Biochemist: The target is subunit IIA of a PTS lactose/cellobiose transporter from an unclassified Faecalibacterium, possibly just one domain. The site lies on its helices, and the binder is a nanobody, numbered sequentially rather than by an antibody scheme.

Target sequence: MTEEMESILCELISAAGAARSSYIGAIQAAKTGQGDPAALMAEGDKYFEQAHDFHHDLLTKEGEGESQPVTLFAVHVEDQMMCAETFRILAQEFIDLYQSRDKK

Starting binder: QVQLVESGGGLVQAGGSLRLSCAASGSISNANGAGWYRQAPGKQRELVAAIDSEGFTYYADSVKGRFTISRDNAKNTVYLQMNSLKPGDTAVYYCNLIIFGGGERHNYWGQGTQVTVSS

Backbone model:
């Protein structure tokens, strides 16, 4: 793995983690009635878009013929992206559930 | 707006140990990533170790088994324990924090601390 690609992976995992944290925060805001779930979802989407931009940079490097070994670091980074996407989907479902409960 | 100050560098004989500290001017509890990079004369800056917000650690192959990254959120400090040092570890070591807030990415760097390993 090249030095440049390692730095991209660090940026990618950090952005994915930030997205997940925002989505979890949106669930908590809906649960407690404190804060703005929609704003936290939108913030998470901004971070997830940045994660996708870094992922695109990585794919571009591989397309330029820089072959890379599969490392535990790279696998963990991909897992965190999938985790953030999963929380995005579930967070919206939890928000809808909590808000429907409050409306009765 | 976050300032990072590295310390703990110096001259050490091969086989020795050093502990680098990176003190942040604010809370690091919300830091999404922390890392140590190094740059030797005439070389590109390289990632040495990283730790994410969940505590997952990454190490460059050249330092695995010898270096340990950790973070102490109560002290707002990131550490790099360097054992079994080799002359090839000679470099300026930089601390890095990645913080996301307000929809923005903030990438903070320290000014560096010199580590010199004599044979």
């Amino acid at each position: 793995m090249t030095e440049e690609m390692e730095s991209i992976l660090c940026e990618l995992i950090s952005a994915a983690g930030a997205a997940r944290s925002s989505y979890i925060g949106a669930i908590q805001a809906a649960k407690t009635g404190q804060g703005d779930p929609a704003a936290l979802m939108a913030e998470g989407d901004k971070y997830f878009e940045q994660a996708h931009d870094f992922h695109h940079d990585l794919l571009t490097k591989e397309g330029e013929g820089e072959s890379q070994p599969v490392t535990l670091f790279a696998v963990h980074v991909e897992d965190q992206m999938m985790c953030a996407e999963t929380f995005r989907i579930l967070a919206q479902e939890f928000i809808d559930l909590y808000q429907s409960r409050d409306k009765k | 707006q976050v300032q990072l100050v590295e310390s703990g560098g110096g001259l050490v004989q091969a086989g020795g140990s050093l502990r680098l500290s990176c003190a942040a001017s604010g809370s690091i509890s919300n830091a999404n990533g922390a890392g140590w990079y190094r740059q030797a004369p005439g070389k590109q800056r390289e990632l040495v170790a990283a730790i994410d917000s969940e505590g997952f650690t990454y190490y460059a192959d050249s330092v695995k088994g010898r270096f340990t990254i950790s973070r102490d959120n109560a002290k707002n400090t990131v550490y790099l324990q360097m054992n079994s040092l080799k002359p090839g570890d000679t470099a300026v070591y930089y601390c890095n924090l990645i913080i996301f807030g307000g929809g923005e990415r903030h990438n903070y760097w320290g000014q560096g601390t010199q580590v010199t390993v004599s044979s």

Structural biologist: All structures and binding effects here are computed, not observed. The binder's CDR2 meets the target around Phe73 and His76, while its CDR3 runs past the target's Glu11, Ser14 and Tyr47.

Biochemist: In the first round, binder Gly103 hydrogen-bonds through its backbone to target Tyr47, and binder Arg105 forms a salt bridge with target Glu11 and touches Phe54. What is the expected binding outcome of p.Gly103Gln/p.Arg105Asn?

Structural biologist: Probably greatly diminished binding. No reliable pose emerges. Asparagine cannot supply the salt bridge, but either replacement could be responsible.

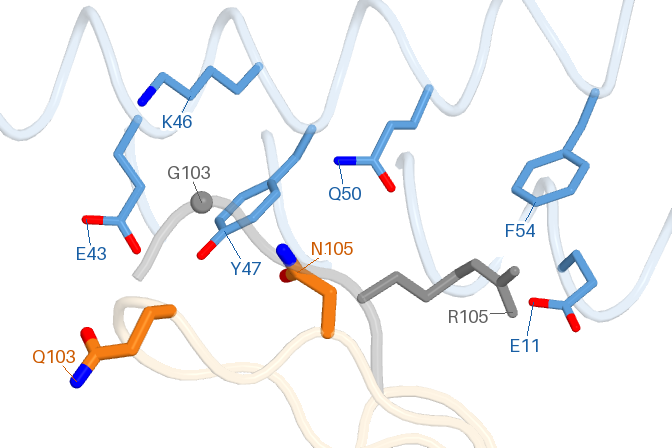
The p.Gly103Gln/p.Arg105Asn variant is overlaid on the earlier pose near target Glu11, Tyr47 and Phe54, with old side chains gray, new ones orange and target residues blue. Throughout, dashed lines are the polar contacts of just the one model drawn; the text goes by what most predictions agree on, which may be fewer bonds.

Biochemist: Binder Tyr58 hydrogen-bonds to target Glu6 and rests against Phe73. Would you expect p.Tyr58Ile/p.Arg105Tyr, which also removes Glu11's salt-bridge partner, to destabilise the complex?

Structural biologist: Yes, it is likely destabilised severely, and the binder's placement becomes uncertain. Losing polar links to both target glutamates may explain it.

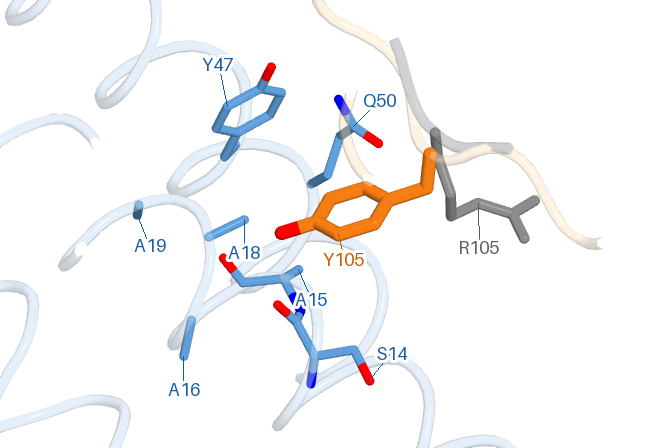
Here p.Arg105Tyr is overlaid on the earlier pose near target Ser14, Tyr47 and Gln50.

Biochemist: Binder Phe100 lies against target Ser14, Ala15, Ala18 and Tyr47. Does p.Phe100Ile weaken the predicted interaction?

Structural biologist: Yes, sharply, leaving no dependable pose. Isoleucine is hydrophobic too, but its branching close to the backbone may fit this patch of small residues poorly.

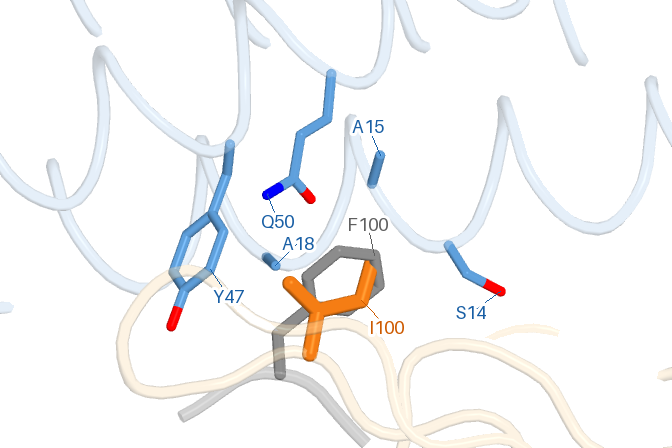
This shows p.Phe100Ile beside target Ser14, Ala15, Ala18 and Tyr47.

Biochemist: Binder Gly102 makes backbone hydrogen bonds to target Glu43 and Tyr47. Would p.Tyr58Ile/p.Gly102His, which also changes Glu6's partner, hurt the modelled grip?

Structural biologist: Yes, it would weaken predicted binding, and the pose is unresolved. Isoleucine cannot replace tyrosine's hydrogen bond, and histidine may constrain the loop; their effects are inseparable here.

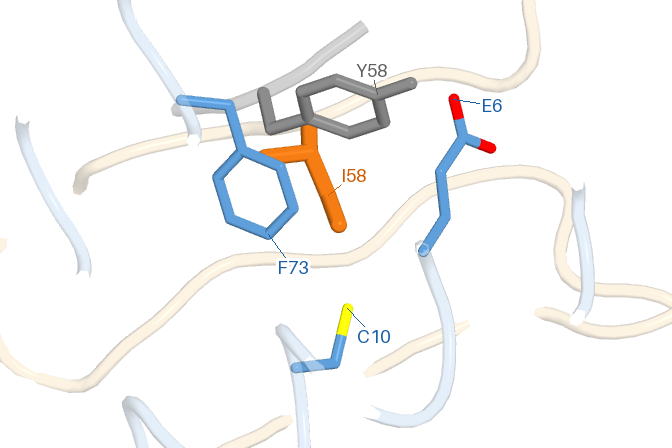
This shows p.Tyr58Ile beside target Glu6, Cys10 and Phe73.

Biochemist: Take the binder residues facing target Ala18 and Glu11 together. Does p.Phe100Tyr/p.Arg105Ser retain, exceed or fall short of the running best's predicted binding?

Structural biologist: It falls short, with no trustworthy placement. An aromatic ring survives, so the added hydroxyl or the missing charge may be the cost.

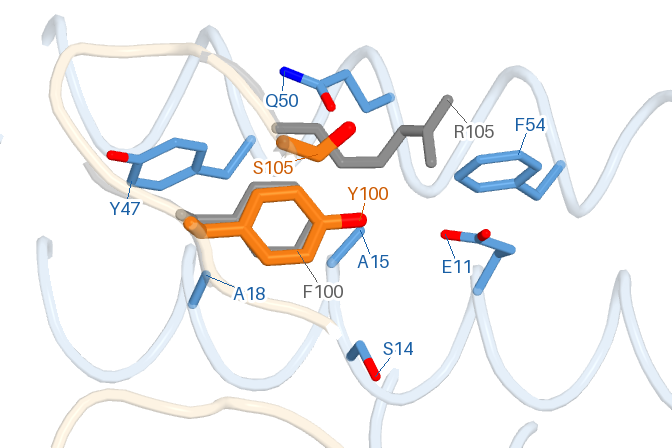
This shows p.Phe100Tyr/p.Arg105Ser among target Glu11, Ala18 and Tyr47.

Biochemist: Binder Phe56 sits against target Phe73 and His76, while binder Glu104 only grazes target Tyr47. What is expected of p.Phe56Thr/p.Glu104Leu?

Structural biologist: Probably much weaker binding, without a settled pose. I suspect the loss of ring-to-ring contact at 56, although this pair cannot establish that.

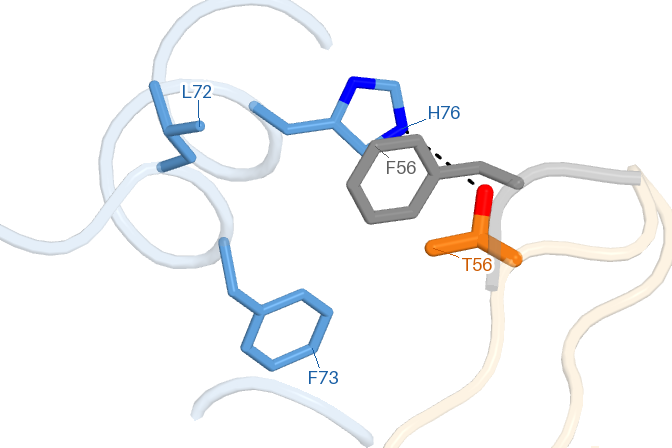
This shows p.Phe56Thr beside target Leu72, Phe73 and His76.

Biochemist: Binder Asp52 touches target Ile13 and hydrogen-bonds to His76; binder Gly101's backbone bonds to target Tyr47. Would you expect p.Asp52Tyr/p.Gly101Trp to destabilise the complex?

Structural biologist: No, stability likely stays about the same, and the running best stands. Tyr52 keeps the Ile13 contact but loses the His76 bond, while Trp101 keeps the backbone bond. Gains elsewhere, including binder Gly103 bonding to target Gln50, may offset the losses.

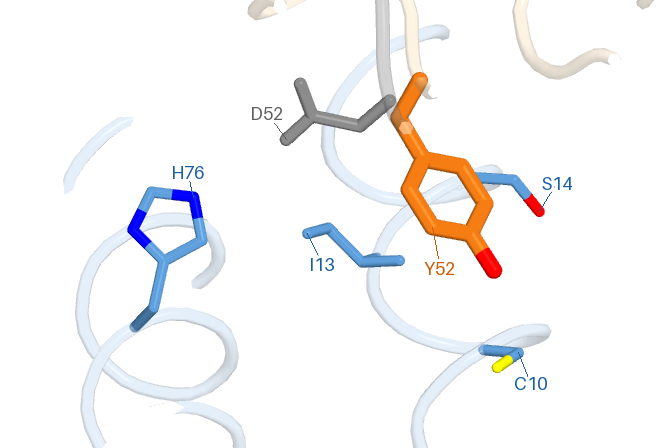
This shows p.Asp52Tyr beside target Cys10, Ile13 and His76.

Biochemist: Back to binder Phe100, against target Ala15, Ala18 and Tyr47. Does p.Phe100Leu weaken the computed interaction?

Structural biologist: Yes, drastically, and no convincing pose remains. Moving the branch outward does not rescue it, suggesting that hydrophobicity alone is insufficient here.

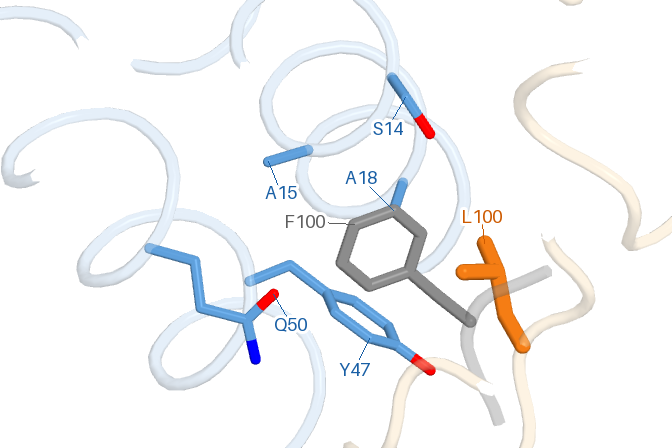
This shows p.Phe100Leu beside target Ala15, Ala18 and Tyr47.

Biochemist: Binder Gly33 merely brushes target Ser14, and binder Gly101 has its backbone bond to target Tyr47. Would p.Gly33Leu/p.Gly101Ala hurt the predicted grip?

Structural biologist: No, it would improve it, and this becomes the running best. Leu33 reaches target Cys10 and Ala101 keeps the backbone bond, although binder Asn107 loses its bond to target Glu11. Leucine may fill empty space and alanine may steady the loop, but neither is tested alone.

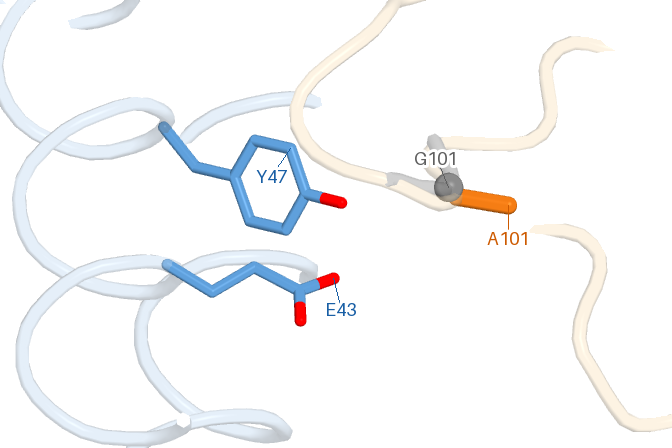
This shows p.Gly101Ala beside target Glu43 and Tyr47.

Biochemist: On that new background, binder Tyr58 still meets target Glu6 and Phe73, and binder Phe100 the patch around Ala18. Does p.Tyr58Asn/p.Phe100Val retain, exceed or fall short of its predicted binding?

Structural biologist: It falls far short, and cannot be placed reliably. Valine may repeat isoleucine's poor fit, and asparagine may be too short to stand in for tyrosine.

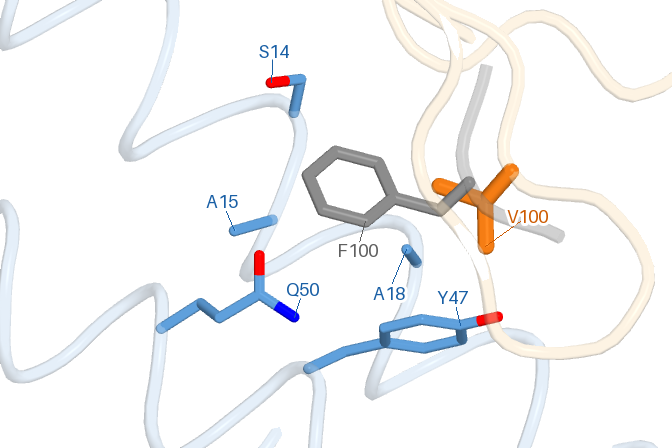
Here p.Phe100Val is overlaid on the earlier pose near target Ser14, Ala18 and Tyr47.

Biochemist: Binder Asn32 touches target Ser14 and Ala18, as does binder Phe100. What outcome is expected for p.Asn32Phe/p.Phe100Gln?

Structural biologist: Probably a large loss of binding, with the pose in doubt. A ring at 32 might crowd the target helix, but the pair does not reveal which replacement matters.

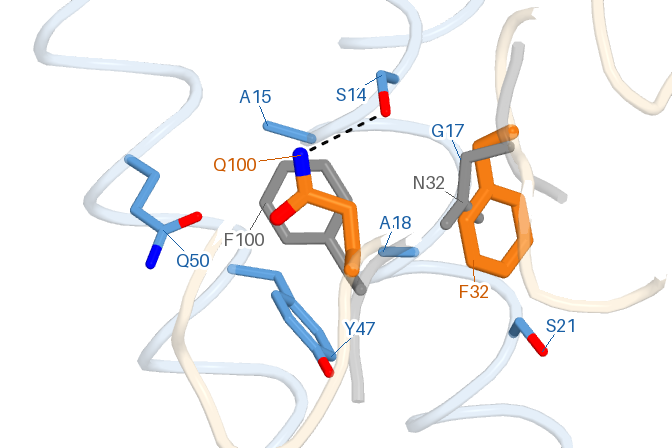
This shows p.Asn32Phe/p.Phe100Gln near target Ser14, Gly17, Ala18 and Tyr47.

Biochemist: Binder Phe56 now contacts target Leu72 as well as Phe73 and His76. Would you expect p.Phe56His to destabilise the complex?

Structural biologist: Yes, it is likely destabilised badly, with no clear pose. Histidine's smaller, more polar ring presumably suits this largely hydrophobic patch less well.

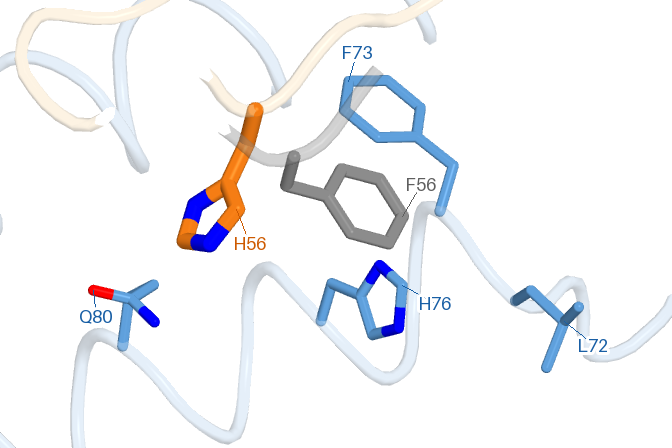
This shows p.Phe56His beside target Leu72, Phe73 and His76.

Biochemist: Binder Phe100 covers the target's Ala18 patch, and binder Arg105 pairs with target Glu11. Does p.Phe100Arg/p.Arg105Gly weaken the predicted interaction?

Structural biologist: No, it is essentially unaffected, so the running best stays. Arg100 keeps phenylalanine's contacts, takes over the Glu11 salt bridge and hydrogen-bonds to target Ser14 and Gln50. Gly105 scarcely reaches Gln50, and binder Tyr58 loses target Glu6. Apparently the positive charge can come from another position.

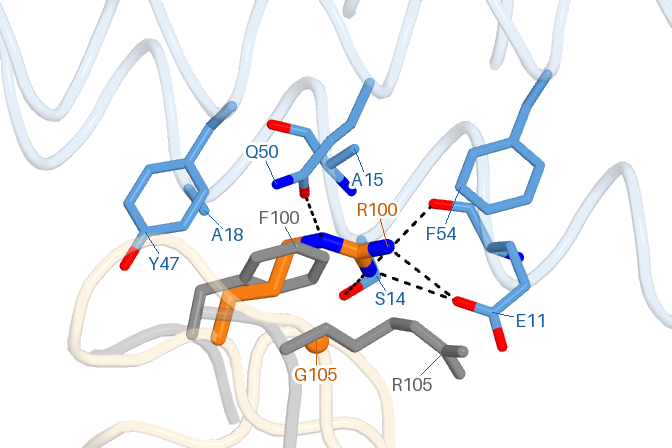
This shows p.Phe100Arg/p.Arg105Gly among target Glu11, Ser14, Tyr47 and Gln50.

Biochemist: Binder Asn107 now has no steady target contact, while binder Phe100 still lies against target Ala18 and Tyr47. Would p.Phe100Lys/p.Asn107Met hurt the modelled grip?

Structural biologist: Yes, it would weaken predicted binding greatly, leaving the placement undetermined. Lysine lacks arginine's broad hydrogen-bonding group and may compete with the retained Arg105, though methionine could also contribute.

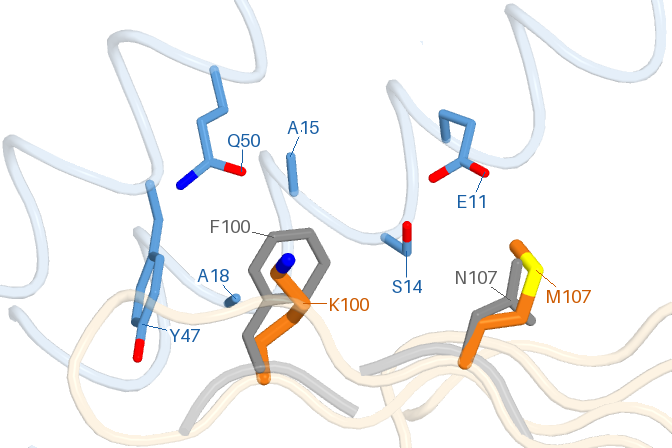
Here p.Phe100Lys/p.Asn107Met is overlaid on the earlier pose near target Glu11, Ala18 and Tyr47.

Biochemist: Consider binder Tyr58, against target Glu6 and Phe73, with binder Phe100, against Ala18 and Tyr47. Does p.Tyr58His/p.Phe100Gln retain, exceed or fall short of the running best's predicted binding?

Structural biologist: It exceeds it and becomes the running best. His58 preserves tyrosine's contacts, including the hydrogen bond. Gln100 still touches target Ala18 and Tyr47, and adds hydrogen bonds to Ser22 and the Ala18 backbone, which may help. Since Gln100 fared badly alongside Phe32, its partner evidently matters, and it cannot take sole credit.

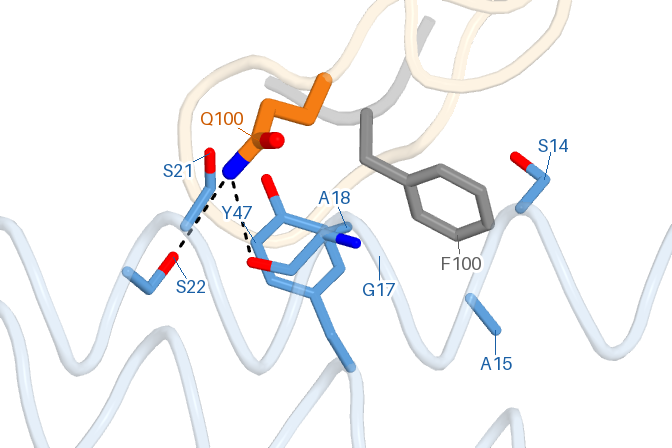
This shows p.Phe100Gln beside target Ala18, Ser22 and Tyr47.

Biochemist: Binder Phe56 remains against target Leu72, Phe73 and His76. What is the expected outcome of p.Phe56Leu?

Structural biologist: Probably far weaker binding, with no credible pose. Taken with histidine's result, this suggests the patch needs a ring that is both broad and nonpolar.

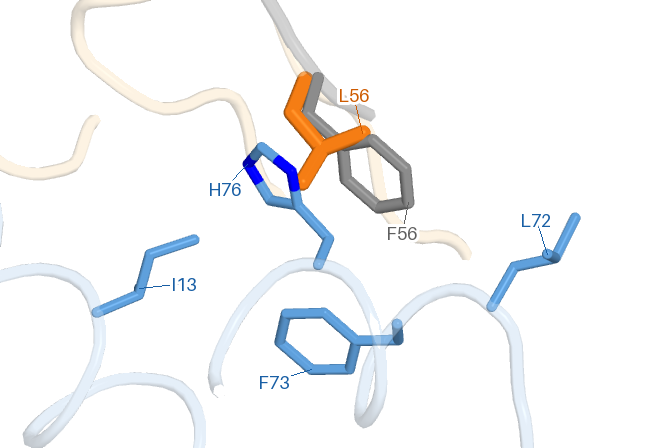
Here p.Phe56Leu is overlaid on the earlier pose near target Leu72, Phe73 and His76.

Biochemist: Binder Asn32 now touches target Ser14, Gly17 and Ala18. Would you expect p.Asn32Ser to destabilise the complex?

Structural biologist: No, it is likely stabilised, and the replacement is kept. Ser32 hydrogen-bonds to both the side chain and backbone of target Ser14, so a small hydroxyl-bearing residue seems to fit this helix face. Binder Gln100 loses its new hydrogen bonds, suggesting they are dispensable.

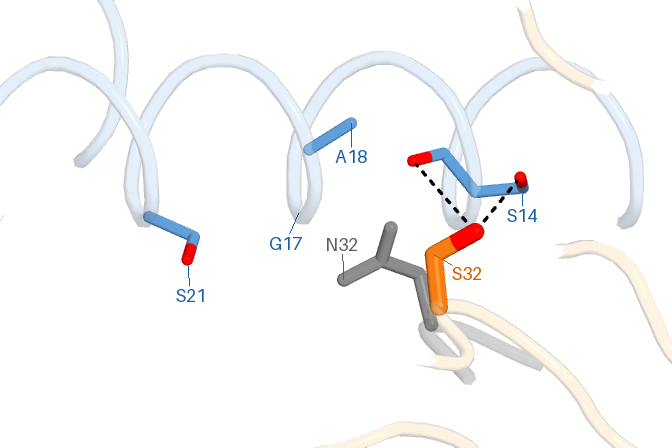
This shows p.Asn32Ser beside target Ser14, Gly17 and Ala18.

Biochemist: Which design is best overall?

Structural biologist: That one, carrying p.Asn32Ser/p.Gly33Leu/p.Tyr58His/p.Phe100Gln/p.Gly101Ala. It is predicted to bind far better than the start, and its interface is confidently modelled.

Final binder: QVQLVESGGGLVQAGGSLRLSCAASGSISNASLAGWYRQAPGKQRELVAAIDSEGFTHYADSVKGRFTISRDNAKNTVYLQMNSLKPGDTAVYYCNLIIQAGGERHNYWGQGTQVTVSS

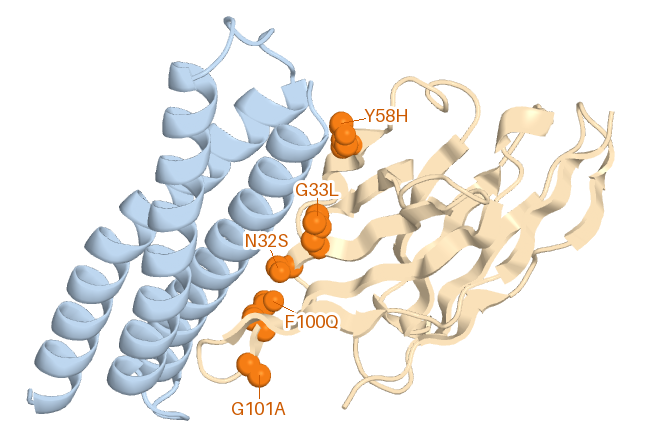
The whole final complex shows the target in pale blue and the binder in pale orange, with side chains that differ from the start as orange spheres.

Biochemist: So what does this target want from a binder?

Structural biologist: In CDR1, the predictions favor a small hydrogen-bonding residue at 32 for target Ser14, and leucine at 33 against target Cys10 and Ile13. In CDR2, they favor phenylalanine at 56 against target Leu72, Phe73 and His76, and a hydrogen-bonding ring at 58 for target Glu6 and Phe73. Binder Glu54 also keeps a salt bridge to target Arg20, though it is never varied.

In CDR3, they favor backbone hydrogen bonds from binder positions 101 and 103 to target Tyr47, and an arginine within reach of target Glu11. Position 100 accommodates phenylalanine or, with suitable partners, glutamine or arginine. They argue against branched aliphatic residues at 100, smaller substitutes for Phe56, and removing Arg105 without supplying its charge elsewhere. A bulky residue at 32 and a ringless one at 58 also look risky, although that evidence comes only from paired replacements.